# Reading a small binder, one edit at a time

Start with a tryptophan. It sits on a helix of the target, beside leucine and threonine, with an aspartate and several positively charged residues close by. A binder here has to cover greasy surface and answer charge at the same time.

The target is the antitoxin Xre/MbcA/ParS-like toxin-binding domain-containing protein from Eubacteriales. Antitoxins of this kind neutralize a partner toxin. The binder is a minibinder, a small helical protein. Every structure and every binding outcome below is computed, not measured.

Target sequence: MDMLEFFLNEYEEEAWNRFASCFEDVNIQINGVPQEIVNVIFNILGDNTGYDWLHKSLHKFDGKSAIELLKTKKGEKALKAFIMRLPN

Starting design: SRAAEEMREELLRLARRLAEEEPELFEDLLEEDEDDDEFGYLLFFAILPPAALREFQAADRALRERLGVNTREFWRRFYRRFRDWLRRRRQ

This is the structural model for those sequences.
Amino acid sequence: MDMLEFFLNEYEEEAWNRFASCFEDVNIQINGVPQEIVNVIFNILGDNTGYDWLHKSLHKFDGKSAIELLKTKKGEKALKAFIMRLPN
Amino acid sequence: SRAAEEMREELLRLARRLAEEEPELFEDLLEEDEDDDEFGYLLFFAILPPAALREFQAADRALRERLGVNTREFWRRFYRRFRDWLRRRRQ
Repeated sequence: MDMLEFFLNEYEEEAWNRFASCFEDVNIQINGVPQEIVNVIFNILGDNTGYDWLHKSLHKFDGKSAIELLKTKKGEKALKAFIMRLPN
Repeated sequence: SRAAEEMREELLRLARRLAEEEPELFEDLLEEDEDDDEFGYLLFFAILPPAALREFQAADRALRERLGVNTREFWRRFYRRFRDWLRRRRQ
């Protein structure tokens, strides 16, 4: 199964908006990463670990990192669905 | 704490049952990776079937709200034990 398509099909914008609203803004900006995603990841993983994770190759996405996925709208939606499954 | 340890044991039993019922579900978790202890538990959550995902998410909420536990370390320890068990089963 194509995991990008799997997570893309699971993505619901209203669910993401509710999920993301629970996380406080952080004063860190990462080029190519929407601030709402930076806020979520840095609150879940912490600054150093969150930064490392955003650059880590994701086996489920054929080796693409979160930053690489964010280059397309389909990739961004799939990544958001993936993130919503994480413990937080 | 003792309550957190008991919860981890119950969750391990659930995960092992899932692996026995769906033998291919966790195959990707056996990939070797130096960062696996840091991020492997994230992959575990990402691949769960919906019903199981709800149970593990509920456990995560209980850990945070009722027991005051740092859930990152809890899940890393959970994942390490589960991955070790998976490896032993597959030789």

That tryptophan is the target's W53. In the starting design, the binder's F39 and L42 both pack against it. Nearby, binder residue D28 forms a salt bridge with the target's K60. At the far end of the site, the binder's Y41, F45, D60 and W75 gather around the target's P87. Each variant below is built on the best design so far and compared with it.

## R72E

R72 is on the binder's helix 5, where its side chain hydrogen-bonds to the backbone of the target's L45. The edit swaps a positive charge for a negative one. What happens to binding if we go with R72E?

Nothing much; it is predicted to stay roughly unchanged, so the best design so far keeps R72. E72 only grazes I44 and L45, while the binder's L42 picks up contact with P87. The lost hydrogen bond was probably not worth much by itself.

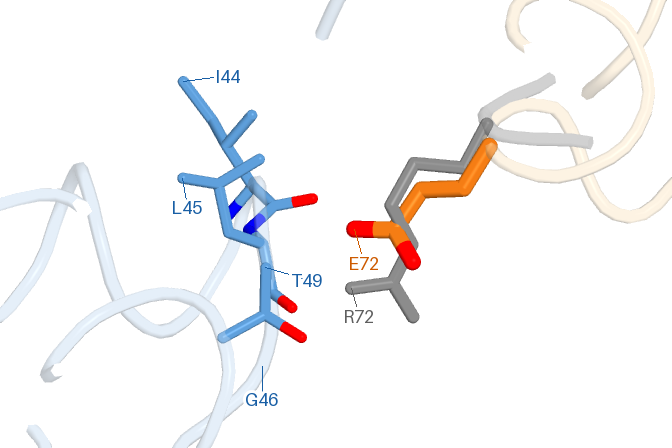
Close-up of R72E, with the old side chain in gray, the new one in orange, and the target's I44, L45, G46 and T49 in blue. Here and below, any dashes link polar atoms that lie close in one sampled model; the description keeps to bonds found in a majority of the models.

## D28E/F39L/L43S/R72D

Four binder positions change together. D28, on helix 2, pairs with K60; L43, on helix 3, also packs on K60. F39, in a loop, covers T49, D52, W53 and K56, and R72 bonds to the backbone of L45. In which direction does D28E/F39L/L43S/R72D push binding?

Downward, and by a large predicted margin, so it is set aside. The model gives no trustworthy placement for the new side chains, so contacts can't explain the drop. Losing the aromatic ring at 39 may contribute, but four edits at once leave the blame shared.

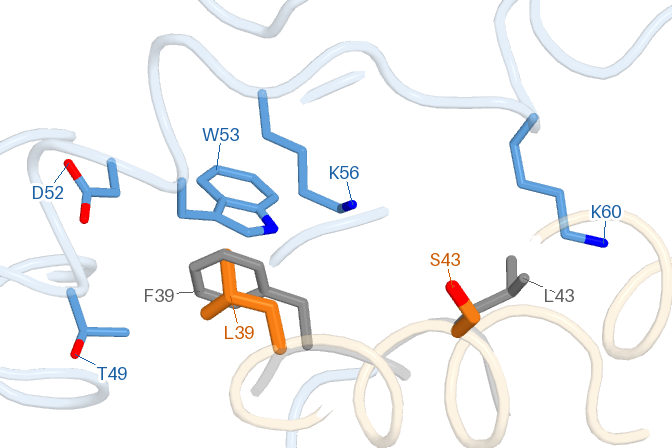
Close-up of F39L and L43S, with the target's T49, D52, W53, K56 and K60.

## F39N/R72K

The same loop phenylalanine now becomes a small polar asparagine, while R72 becomes lysine and keeps its positive charge. F39 still starts out against T49, D52, W53 and K56, and R72 on the backbone of L45. Answer with up, down, or flat: how does the F39N/R72K variant affect binding?

Down, with a large predicted loss, and the best design so far stands. The new pose is too uncertain to read. Asparagine is a poor match for a surface that includes W53, which is a likely part of the problem, though the two edits aren't separated.

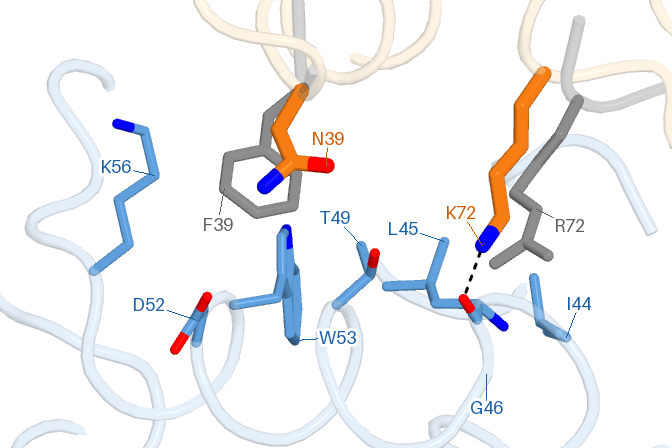
Close-up of F39N and R72K, with the target's I44, L45, G46, T49, D52, W53 and K56.

## E38Y/F45K

E38 sits in the loop just before F39 and makes only slight contact with T49. F45, on helix 3, packs on the target's R85, L86 and P87. How is the thermodynamic favourability of binding affected by E38Y/F45K?

It is predicted to go down sharply, and the variant is dropped. No dependable contacts come with it. One plausible factor is that K45 brings a positive charge toward the positive R85, in place of a greasy ring. The share owed to E38Y is unknown.

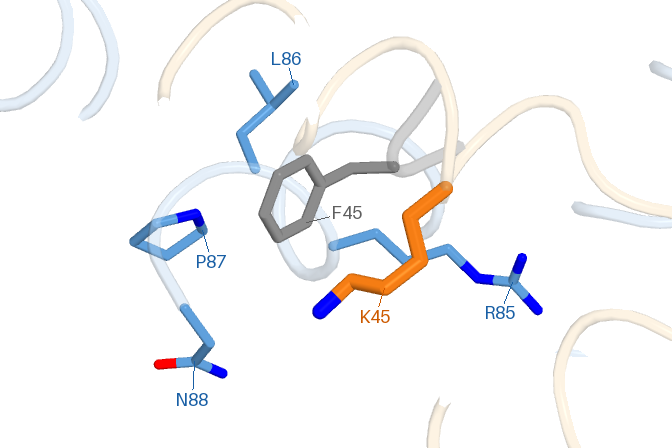
Close-up of F45K, with the target's R85, L86, P87 and N88.

## L42V

L42, on helix 3, packs on L45, W53 and L86. Valine is just as greasy but smaller. What happens to binding if we go with L42V?

It gets weaker, according to the prediction, and leucine stays. The modelled interface is too unsure to show what V42 touches. As a single edit, though, this one points at position 42 itself: the shorter side chain probably fills less of the space between those residues.

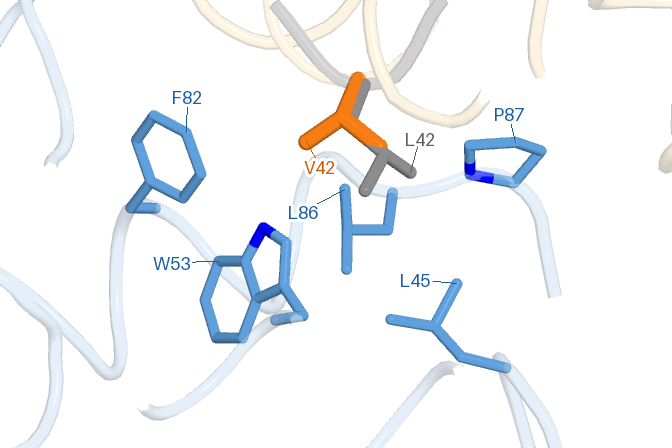
Close-up of L42V, with the target's L45, W53, F82, L86 and P87.

## F39M/R72H

Methionine at 39 is greasy and flexible but not aromatic; histidine at 72 is smaller than arginine and carries less positive charge. The residues they replace touch T49, D52, W53 and K56 (F39) and the backbone of L45 (R72). In which direction does F39M/R72H push binding?

Far downward, by prediction, so the best design so far is unchanged. Again there is no reliable pose to inspect. Grease alone may not be enough at 39, and the ring may matter, but R72H could also play a part.

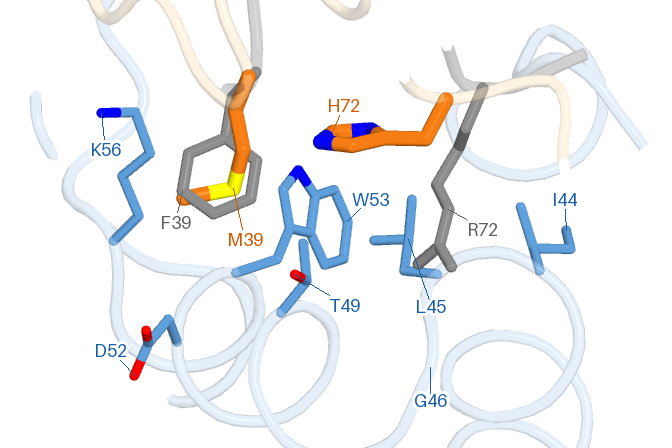
Close-up of F39M and R72H, with the target's I44, L45, G46, T49, D52, W53 and K56.

## D33Q/A46E

D33, in a loop, lightly touches K56. A46, on helix 3, packs on the target's F82, and its backbone hydrogen-bonds to R85. Answer with up, down, or flat: how does the D33Q/A46E variant affect binding?

Down, on the computed ranking, and it isn't kept. The model can't place the new residues with confidence. Putting a larger, charged side chain against F82 is a reasonable suspect, while D33Q also gives up a negative charge near a lysine.

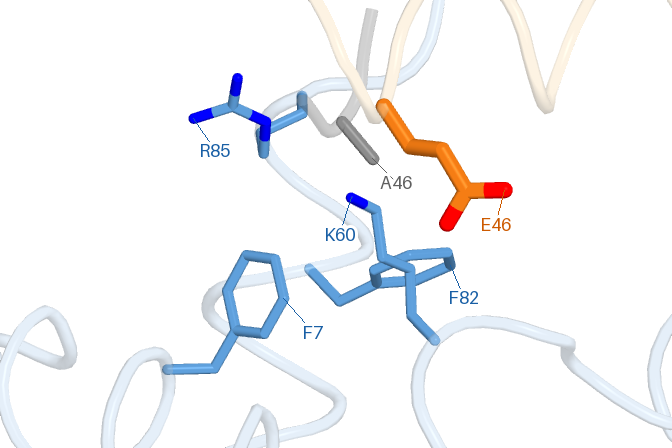
Close-up of A46E, with the target's F7, K60, F82 and R85.

## D60V/W75V

D60, on helix 4, packs on P87 and hydrogen-bonds to the backbone of N88. W75, on helix 5, packs on P87 as well. Both become valine. How is the thermodynamic favourability of binding affected by D60V/W75V?

It is expected to go down, so both original residues remain. The variant's contacts are unclear. Valine can't make D60's side-chain hydrogen bond, and it offers far less surface than tryptophan; either loss, or both, could account for the result.

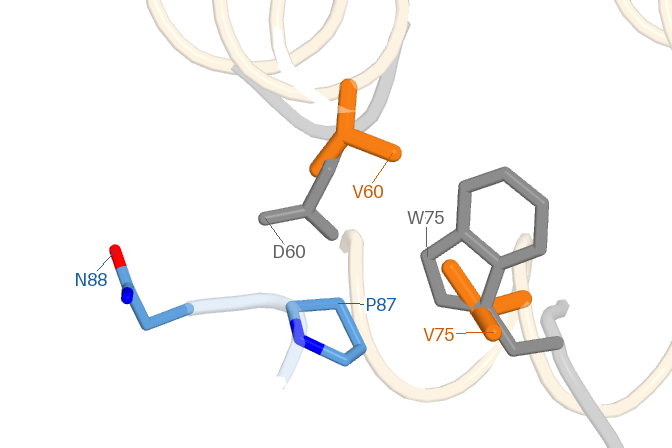
Close-up of D60V and W75V, with the target's P87 and N88.

## E38R

Back to the loop glutamate that hardly meets T49, this time changed alone, to arginine. What happens to binding if we go with E38R?

It improves, with a large predicted gain, and E38R is carried forward. R38 packs on T49 and forms a salt bridge with the target's D52. The binder's R72 also gains a hydrogen bond to the backbone of I44. The likely reason is charge: an acid sat near D52 before, and now a base does.

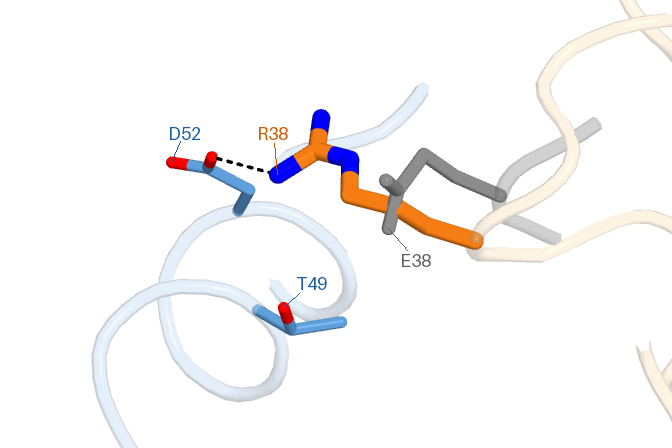
Close-up of E38R, with the target's T49 and D52.

## F45E/I47E

On helix 3, F45 packs on R85, L86 and P87, and its backbone hydrogen-bonds to R85. I47 lightly touches K60 and R85. Both become glutamate. In which direction does F45E/I47E push binding?

Steeply downward in the prediction, and the design with R38 stays in place. The contacts can't be read with any certainty. Opposite charges near K60 and R85 evidently don't make up for what is lost, perhaps because two greasy side chains are gone.

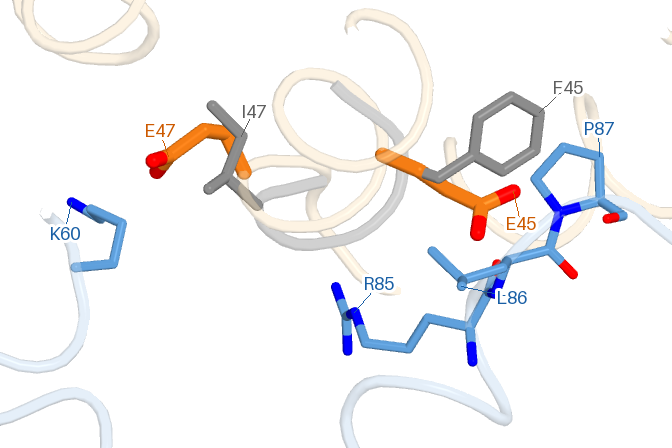
Close-up of F45E and I47E laid onto the earlier design's pose, with the target's K60, R85, L86 and P87.

## Y41E/L48Y/R72M/W75Q

Y41 (helix 3) and W75 (helix 5) pack on P87. L48, in a loop, bonds to R85 through its backbone. R72 packs on L45 and hydrogen-bonds to the backbone of N43 and I44. Answer with up, down, or flat: how does the Y41E/L48Y/R72M/W75Q variant affect binding?

Down, with a large predicted loss; nothing is carried over. No clear pose emerges. Two aromatic residues leave P87 at once, which is a likely cost, but these edits can't be told apart.

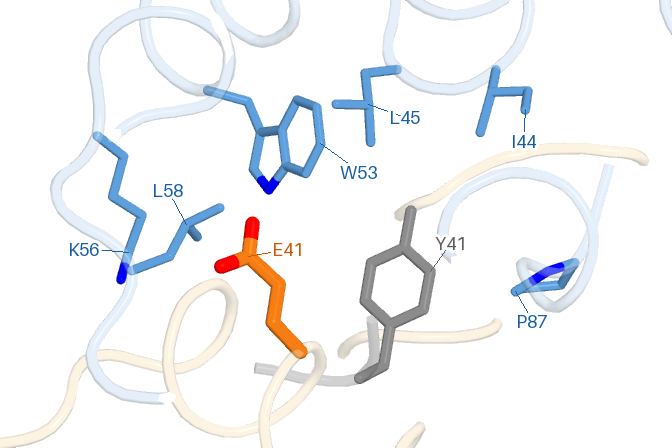
Close-up of Y41E laid onto the earlier design's pose, with the target's I44, L45, W53, K56, L58 and P87.

## R38D

R38 packs on T49 and holds its salt bridge to D52. Aspartate reverses the charge. How is the thermodynamic favourability of binding affected by R38D?

It goes down, and the predicted drop is large, so R38 remains. D38 has no lasting contact with the target, and the binder's R64 and R72 lose hydrogen bonds to the backbone of N88 and I44. Two acids facing each other would tend to repel, which fits the gain seen with arginine here.

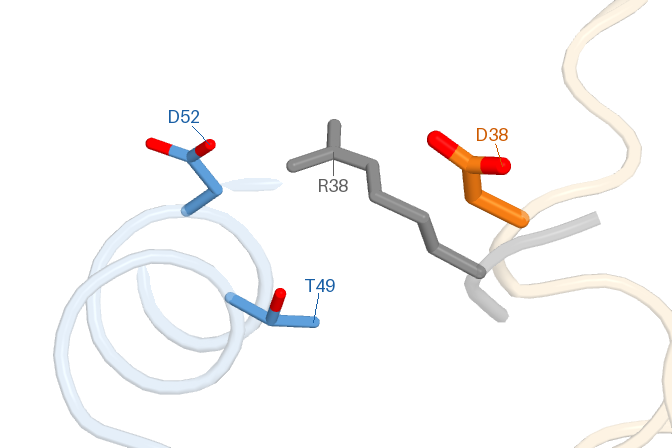
Close-up of R38D, with the target's T49 and D52.

## E22N/Q57R

E22 lies in a loop away from the target. Q57, on helix 4, hydrogen-bonds to the backbone of M84. What happens to binding if we go with E22N/Q57R?

It improves, by the model's estimate, and both edits are carried forward. N22 still touches nothing on the target, while R57 hydrogen-bonds to the backbone of both M84 and L86. The longer side chain's extra reach is a plausible reason, though no variant tests either edit alone.

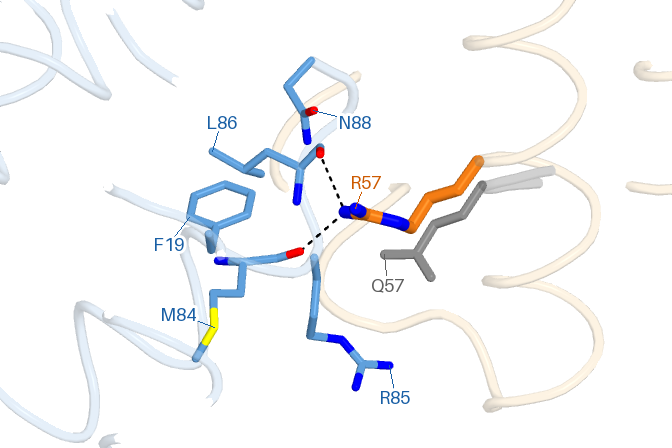
Close-up of Q57R, with the target's F19, M84, R85, L86 and N88.

## L42Y

L42 still packs on L45, W53 and L86. Tyrosine is bigger than leucine and adds a polar hydroxyl. In which direction does L42Y push binding?

Downward, with a large predicted penalty, and leucine holds its place. The new side chain has no reliable placement. With valine also predicted to be weaker here, the space seems to suit leucine's size, and neither a smaller nor a larger residue does as well.

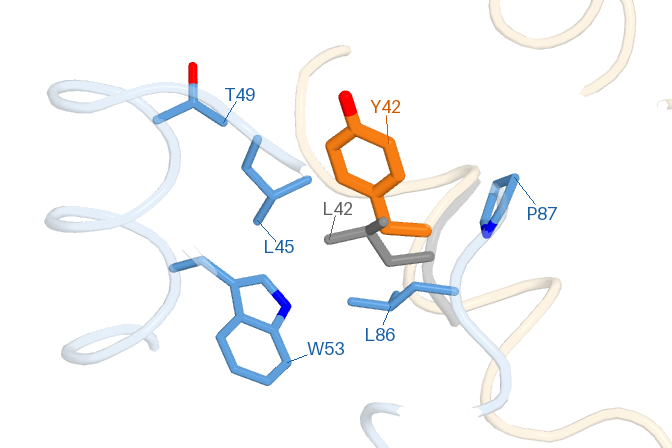
Close-up of L42Y, with the target's L45, T49, W53, L86 and P87.

## E31N/L48Y

E31, on helix 2, brushes H59. L48, in its loop, makes a backbone hydrogen bond to R85. Answer with up, down, or flat: how does the E31N/L48Y variant affect binding?

Down, and by a lot in the computed ranking; the best design so far stays. N31 has no lasting contact, and Y48 merely skims R85. Contacts from L43 to K60, F45 to L86 and R57 to the backbone of L86 disappear too. The bulkier Y48 may disturb its neighbours, but E31N came along with it.

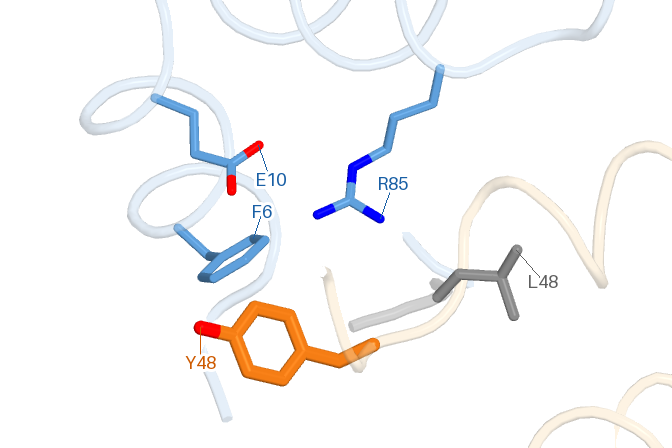
Close-up of L48Y, with the target's F6, E10 and R85.

## R8M/R16Q/L43D/R57W

R8 and R16, on helix 1, don't reach the target. L43 packs on K60, and R57 hydrogen-bonds to the backbone of M84 and L86. How is the thermodynamic favourability of binding affected by R8M/R16Q/L43D/R57W?

It is predicted to go up, and all four edits are kept. W57 packs on R85 and bonds to its backbone, I47 now packs on K60, and R72 reaches the backbone of N43. D43 only lightly meets K60 and F82. There are losses as well: D28 lets go of K60, and F45 of L86. Swapping an arginine that faced R85's neighbourhood for a neutral ring may help, but the gain belongs to the set.

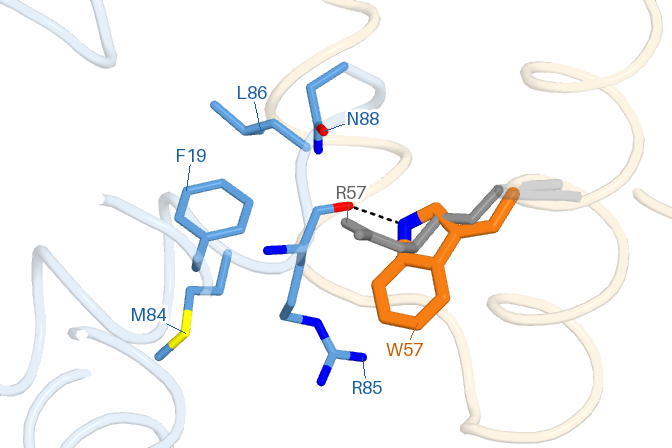
Close-up of R57W, with the target's F19, M84, R85, L86 and N88.

## L25A/Y41W/I47T/E55P

L25 and E55, on helices 2 and 4, make no target contact. Y41 packs on P87, and I47 on K60. What happens to binding if we go with L25A/Y41W/I47T/E55P?

Nothing really; the prediction is roughly unchanged, so the edits aren't adopted. W41 packs on L45 as well as P87, and T47 hydrogen-bonds to K60. Against that, the binder's E32 loses H59 and R72 loses the backbone of N43. Gains and losses may simply offset each other.

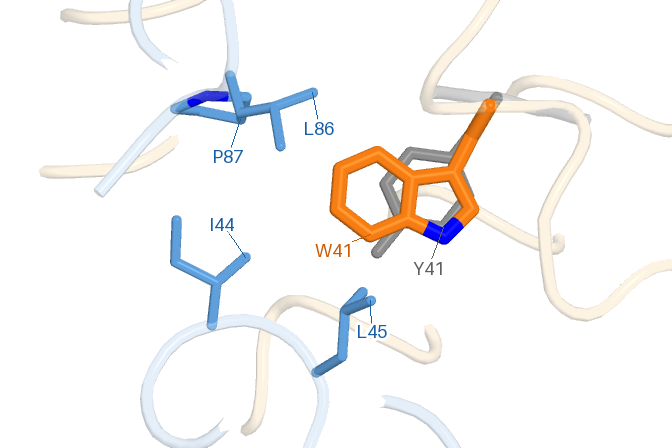
Close-up of Y41W, with the target's I44, L45, L86 and P87.

## F39L/D43M/A46M/W75F

F39 covers T49, D52, W53 and K56. D43 lightly touches K60 and F82, A46 packs on F82 with a backbone bond to R85, and W75 packs on P87. In which direction does F39L/D43M/A46M/W75F push binding?

Downward, with a large predicted loss, and the variant is discarded. Its contacts can't be resolved. A smaller group at 39 and a bulkier one at 46 are both plausible causes, but the result doesn't separate them.

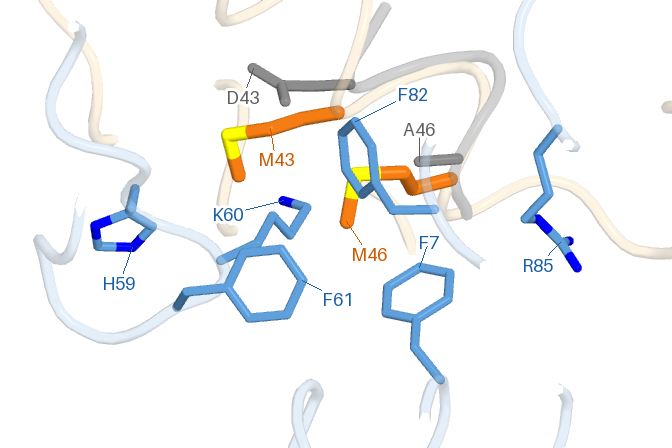
Close-up of A46M and D43M laid onto the earlier design's pose, with the target's F7, H59, K60, F61, F82 and R85.

## The design that comes out ahead

The overall best is the design that took on R8M/R16Q/L43D/R57W, on top of E38R and E22N/Q57R. It is predicted to bind far better than the starting design.

Best design: SRAAEEMMEELLRLAQRLAEENPELFEDLLEEDEDDDRFGYLDFFAILPPAALREFWAADRALRERLGVNTREFWRRFYRRFRDWLRRRRQ

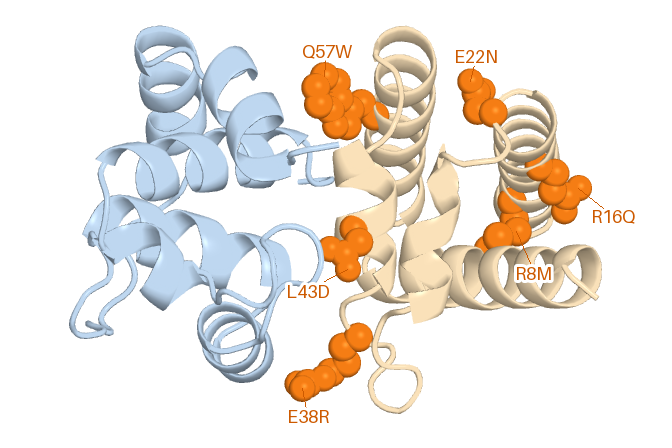
The whole final complex, with the target in pale blue, the binder in pale orange, and the side chains that differ from the start as orange spheres.

## What this target wants from a binder

The clearest lesson is at binder position 38. Facing the target's D52, the predictions favor a positive side chain: arginine alone brings a large gain, and aspartate alone undoes it.

Position 42 is nearly as clear. Between L45, W53 and L86, leucine is favored over both valine and tyrosine, each tested alone.

Position 39, against W53, appears to want phenylalanine. Leucine, methionine and asparagine all came with large predicted losses, though always alongside other edits.

Around P87, the predictions lean toward aromatic residues at 41, 45 and 75. Tryptophan at 41 was tolerated in a mixed variant, while charge at 45 went with large losses. D60 is worth keeping for its bond to the backbone of N88. Near R85, position 57 seems to welcome a side chain that reaches the target's backbone, with tryptophan in the best design. Small alanine at 46 and leucine at 48 also look worth keeping. These readings all rest on combined edits.

Position 72 is more forgiving, since glutamate alone changed little. What to avoid, then, is an acid near D52, charge in place of the ring at 45, and any change of size at 42.